Interviewer: The target is DnaJ homolog subfamily B member 9, from Strongyloidea.

Target sequence: MSRLQNAKTFELPHTADGLCVDYYRILGVDPYATQEAIRAAYHARARLWHPDKNGGSEQSQQKFIQLQRAYVVLSDPNKRAIYDRFGAMGLDVAERCDEEQRQCMADFARSSKWAVGF

Starting minibinder: SSSEEKKRILRIAQIFFRRMFEIYQYLKNNPDDDIDDEEKEEMLKLLKKFLKMLKKLIKKLSQ

In silico complex, binder last:
């Protein structure tokens, strides 16, 4: 376990969990990127780090898993809205929710603004 | 472990509930100079739904 990753998590509690996570940086896209740009970036980076092309190395597998996690979140408008507002902590809560509850969470995330004090 | 992960998620849900509850009470109890009445009502409606969802989730995770 990396202490640096845990320290970054504690410094940014509303956007972090047990990992230093910035899904936009992992995909190499702007935070305002379109869904099309997210999909294109994912496919380009997935080809680069696919285990078949890298001999199945542990490094390539970990990069590929990180890419997949980033894409799962950012390609889903509701998960993306939750992530943008509440960070990885919000995603952790959302994983314990059913679809109606996640929609409720995403609806609030879209309507709330940073100026409201979160 | 699964028990530790459940406790972690419970703590996060409790933090969200407290912060959402504080915002809900603030908006409900204070004159709104800069937010349109319709916008405020929509925010309160969504906050109320979110609080109810969090309360149900907290109860489930506490079992």

All structures and binding effects here are predictions, not measurements.

The first mutant is A13Q, in the binder's helix 1, where alanine grazes target V93. What happens?

Designer: Predicted affinity falls. Glutamine only brushes target R96, while binder I12 and L57 lose their packing on target V93 and R96, respectively. The larger side chain may disturb its neighbours' fit.

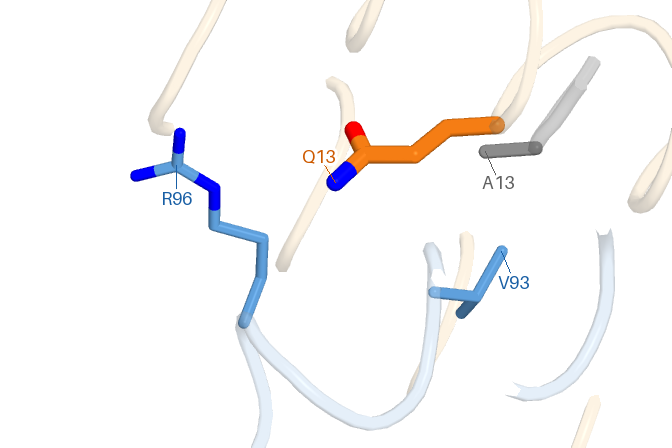
A13Q, with the old side chain in gray, the new one in orange, and target V93 and R96 in blue. Dashes in these pictures mark polar contacts in a single prediction; the description keeps to bonds found in a majority of the models.

Interviewer: What about L54V, in helix 2, where leucine has no lasting target contact?

Designer: It is predicted to destabilize the complex greatly, and no reliable pose emerges. Contacts don't explain this, though valine generally suits helices less well.

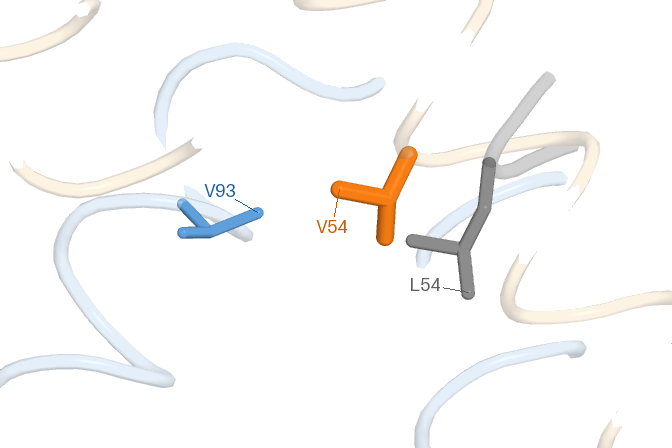
L54V, shown with target V93.

Interviewer: M43I changes a helix 2 methionine that lightly touches target V116. How does it fare?

Designer: It comes out far behind in the prediction, although isoleucine packs against target W114. Its branched shape may fit less well than flexible methionine.

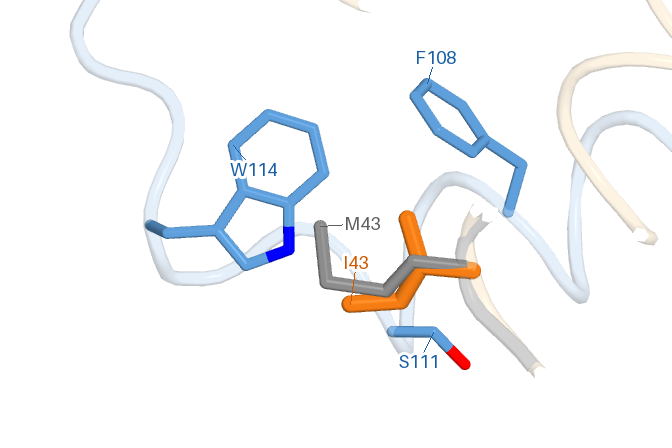
M43I, with target F108, S111 and W114.

Interviewer: Next is K6E+I23A+F50P+L57S. On the target, K6 grazes R96, I23 meets V116, F50 rests against F86, M105 and F108, and L57 meets R96.

Designer: Predicted affinity falls sharply, with no dependable pose. Proline could break helix 2 while removing an aromatic contact, but no single substitution can be blamed.

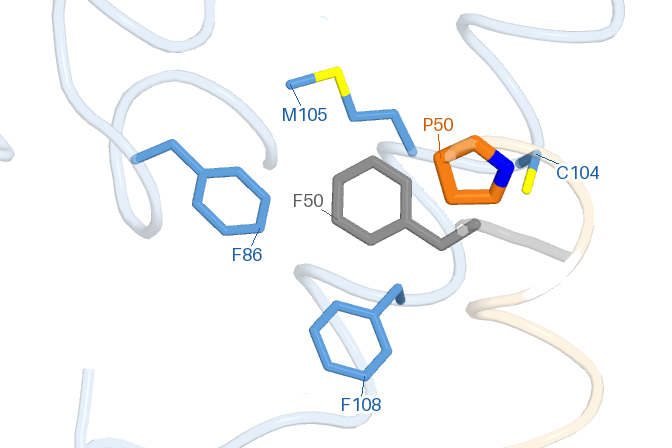
F50P overlaid on the earlier pose, with target F86, M105 and F108.

Interviewer: And R8K+I9L+I12E+M20F, all in helix 1? R8 forms a salt bridge with target D92. I9 contacts target D92 and R96, I12 target M89 and V93, and M20 target F108 and F118.

Designer: Together they are predicted to impair binding severely. K8 keeps the bridge, and L9 and F20 add packing, but binder F50 loses target F86. E12 also puts negative charge beside target D92, a plausible contributor.

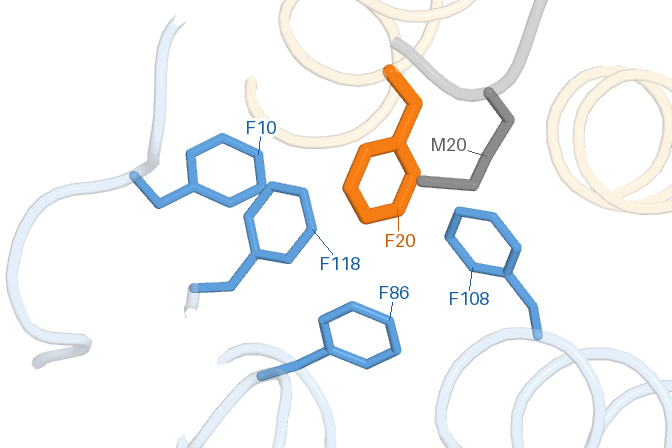
M20F, with target F10, F86, F108 and F118.

Interviewer: L46E replaces a helix 2 leucine lying against target D107 and F108. What follows?

Designer: It is predicted to stabilize the complex and becomes the baseline. Glutamate retains target F108, hydrogen-bonds to S111 and W114, and forms a salt bridge with K113. The pose shifts, and binder R19 hydrogen-bonds to the target backbone at T9 and E11. These polar partnerships probably account for the gain.

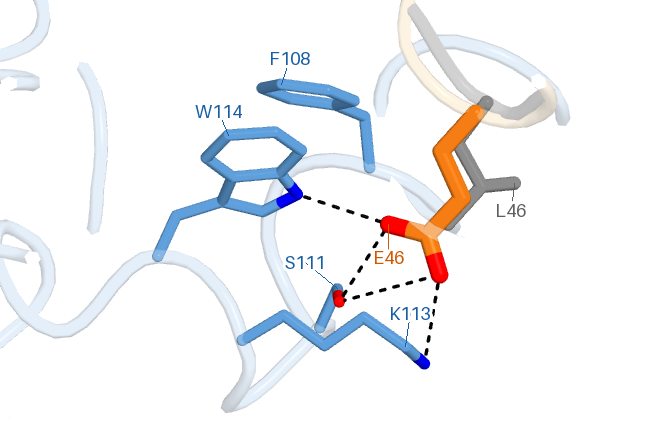
L46E, with target F108, S111, K113 and W114.

Interviewer: Next door, binder L47 now packs against target F108 and W114. What does L47K do?

Designer: Predicted affinity drops steeply, and the binder cannot be placed with confidence. In this setting, trading leucine for a charge may spoil the packing against those rings.

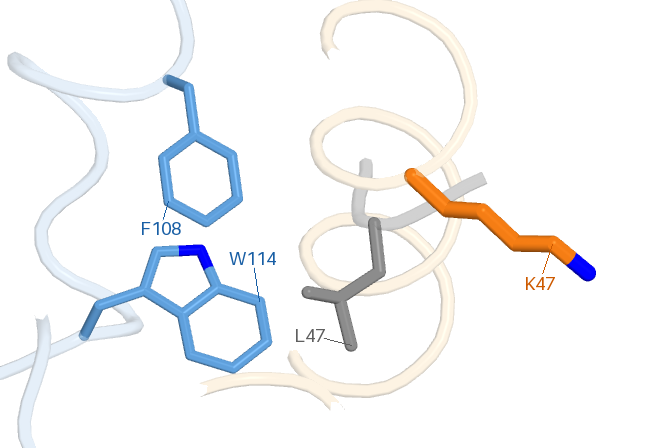
L47K overlaid on the earlier pose, with target F108 and W114.

Interviewer: Consider I9V+A13M+E39D+M43V. I9 meets target D92 and R96, A13 grazes target V93, E39 has no steady partner, and M43 now contacts target K113 and W114.

Designer: This mutant lands far behind in the prediction, without a trustworthy pose. Shorter side chains at 9 and 43 may cost packing, though the effects can't be separated.

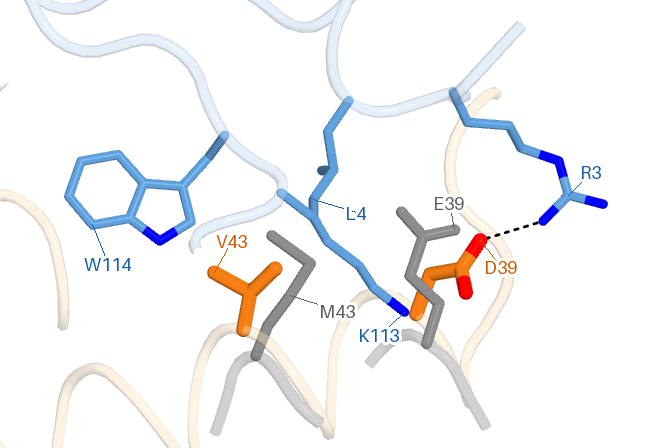
E39D+M43V, with target R3, L4, K113 and W114.

Interviewer: How about M53G, where the helix 2 methionine lies against target Q101 and C104?

Designer: It is predicted to destabilize the complex badly, leaving the pose unresolved. Glycine removes the side chain and probably loosens the helix too.

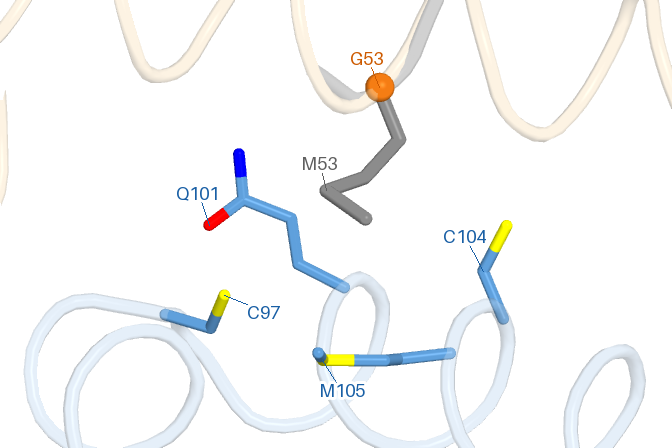
M53G overlaid on the earlier pose, with target Q101 and C104.

Interviewer: Back in helix 1, I12 contacts target M89 and V93. What comes of I12Q?

Designer: Predicted affinity falls. Glutamine keeps target M89 but exchanges V93 for D92, and binder F16 loses target G90. This patch seems to prefer a nonpolar partner.

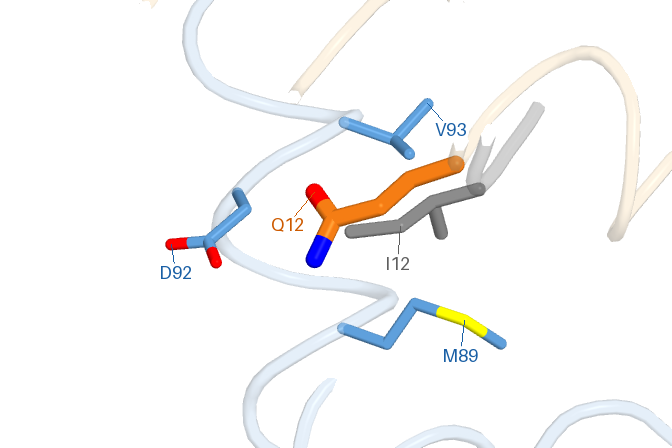
I12Q, with target M89, D92 and V93.

Interviewer: Now take I15M+M20T+E46G+L47K. I15 brushes target P13, and M20 meets target L12 and F108. E46 has its salt bridge and hydrogen bonds, and L47 contacts target F108 and W114.

Designer: The combination is predicted to improve binding and becomes the baseline. In a shifted pose, M15 packs against target M89, while T20 and G46 make only glancing contact. K47 rests on target F108 and hydrogen-bonds to S112 and the F118 backbone, despite the nearby positive charge of target R85. Binder F16 gains target V93 and F118.

L47K alone comes out far behind in the prediction, so context matters. Smaller residues at 20 and 46 may allow a pose that accommodates lysine, but the credit belongs to the set.

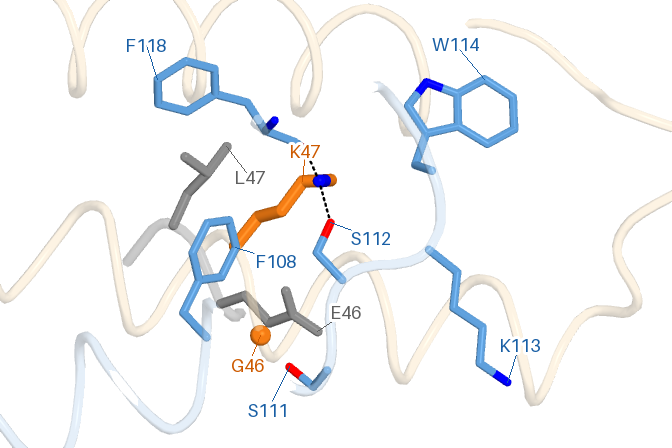
E46G+L47K, with target F108, S112, K113, W114 and F118.

Interviewer: E5R reverses the charge of a helix 1 residue that skims target R96. What is the effect?

Designer: Predicted affinity is essentially unchanged, so the baseline stays. Arginine forms salt bridges with target D92 and E95, but binder I9 loses target V93 and binder D32 loses target W114. The gains and losses may cancel.

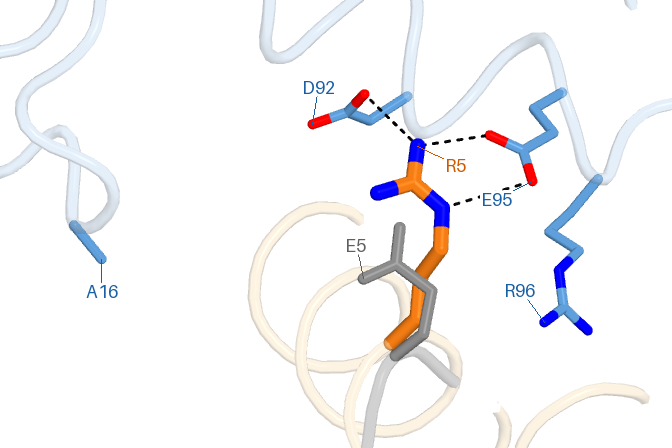
E5R, with target D92, E95 and R96.

Interviewer: What about F16H+I35F+K60Q+L61I? F16 sits among target F86, M89, G90, V93, M105 and F118. Loop residue I35 meets target W114, while K60 grazes target R96 and L61 packs against it.

Designer: It is predicted to impair binding heavily, and no convincing pose appears. Polar histidine in that hydrophobic patch is a likely cause, though it isn't isolated here.

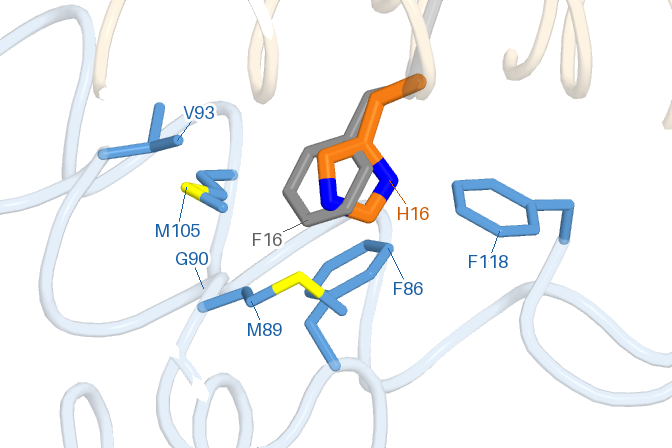
F16H overlaid on the earlier pose, with target F86, M89, V93, M105 and F118.

Interviewer: I12S+F16M+Y26F+I35L revisits those F16 and I35 contacts. It also changes I12, against target M89 and V93, and helix 1's Y26, against target W114. Where does it land?

Designer: Far behind in the prediction. S12 keeps only target M89, and M16 loses target M89, G90 and F118. Binder F26, L35 and D32 all lack contact with target W114. Thinner packing across both patches probably contributes.

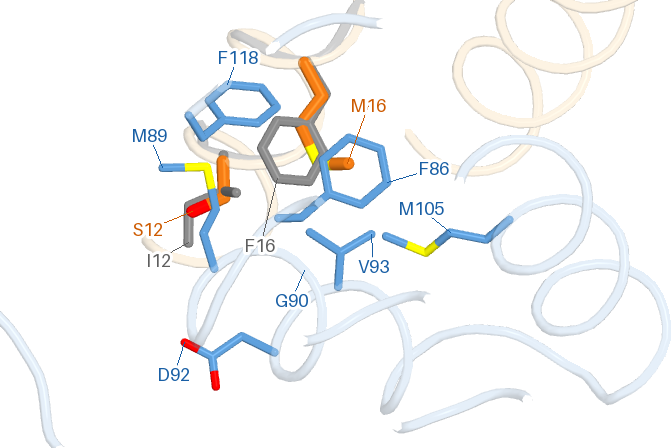
I12S+F16M, with target F86, M89, V93, M105 and F118.

Interviewer: What does R8K do alone, at the salt bridge to target D92?

Designer: Predicted affinity plunges. Lysine only brushes target D92, and binder D32 loses target W114. Arginine's reach and forked tip may matter in this pose, although lysine does form the bridge in the earlier combination.

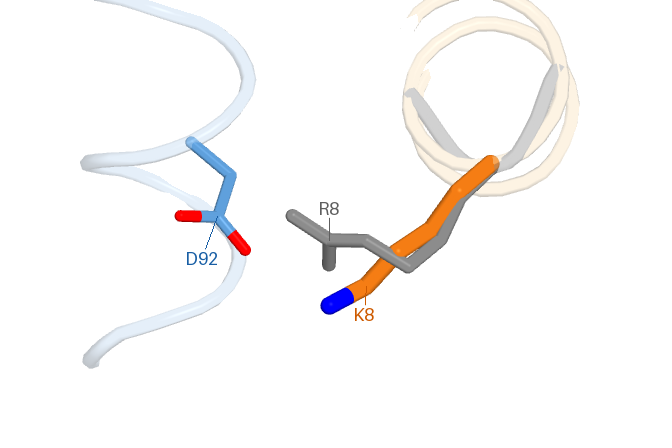
R8K, with target D92.

Interviewer: And I9L+I35E+F50M+M53L? I9 contacts target D92, V93 and R96, and I35 target W114. F50 meets target F86, M105 and F108, and M53 target Q101 and C104.

Designer: The set is predicted to destabilize the complex strongly, with no reliable pose to inspect. Losing the ring at 50 or adding charge beside target W114 could contribute.

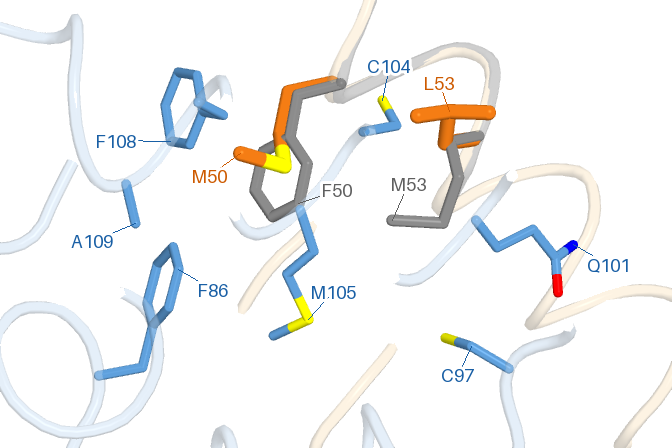
F50M+M53L overlaid on the earlier pose, with target F86, Q101, C104, M105 and F108.

Interviewer: Which design is best overall?

Designer: The one carrying I15M+M20T+L46G+L47K relative to the start. It comes out ahead of the starting design in the prediction, with a confidently modelled interface.

Final sequence: SSSEEKKRILRIAQMFFRRTFEIYQYLKNNPDDDIDDEEKEEMLKGKKKFLKMLKKLIKKLSQ

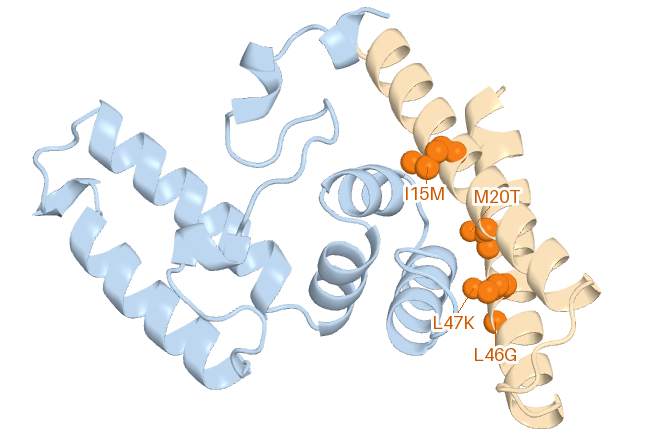
The final complex, with the target in pale blue, the binder in pale orange, and side chains that differ from the start as orange spheres.

Interviewer: What does this target want from a binder?

Designer: The predictions favor a hydrophobic centre, with binder F16 and F50 against the target surface around F86 and M105, flanked by nonpolar I9, I12 and M53. The case for those aromatic rings rests on contacts and combined substitutions. At the edges, the predictions favor arginine at 8 for target D92, and binder Y26, I35 and M43 around target W114.

Positions 46 and 47 depend on context: glutamate suits 46 beside L47, while lysine suits 47 alongside M15, T20 and G46. The predictions argue against polar residues at 12, glutamine at 13 and glycine at 53, and against assuming that conservative substitutions such as R8K, M43I and L54V are harmless.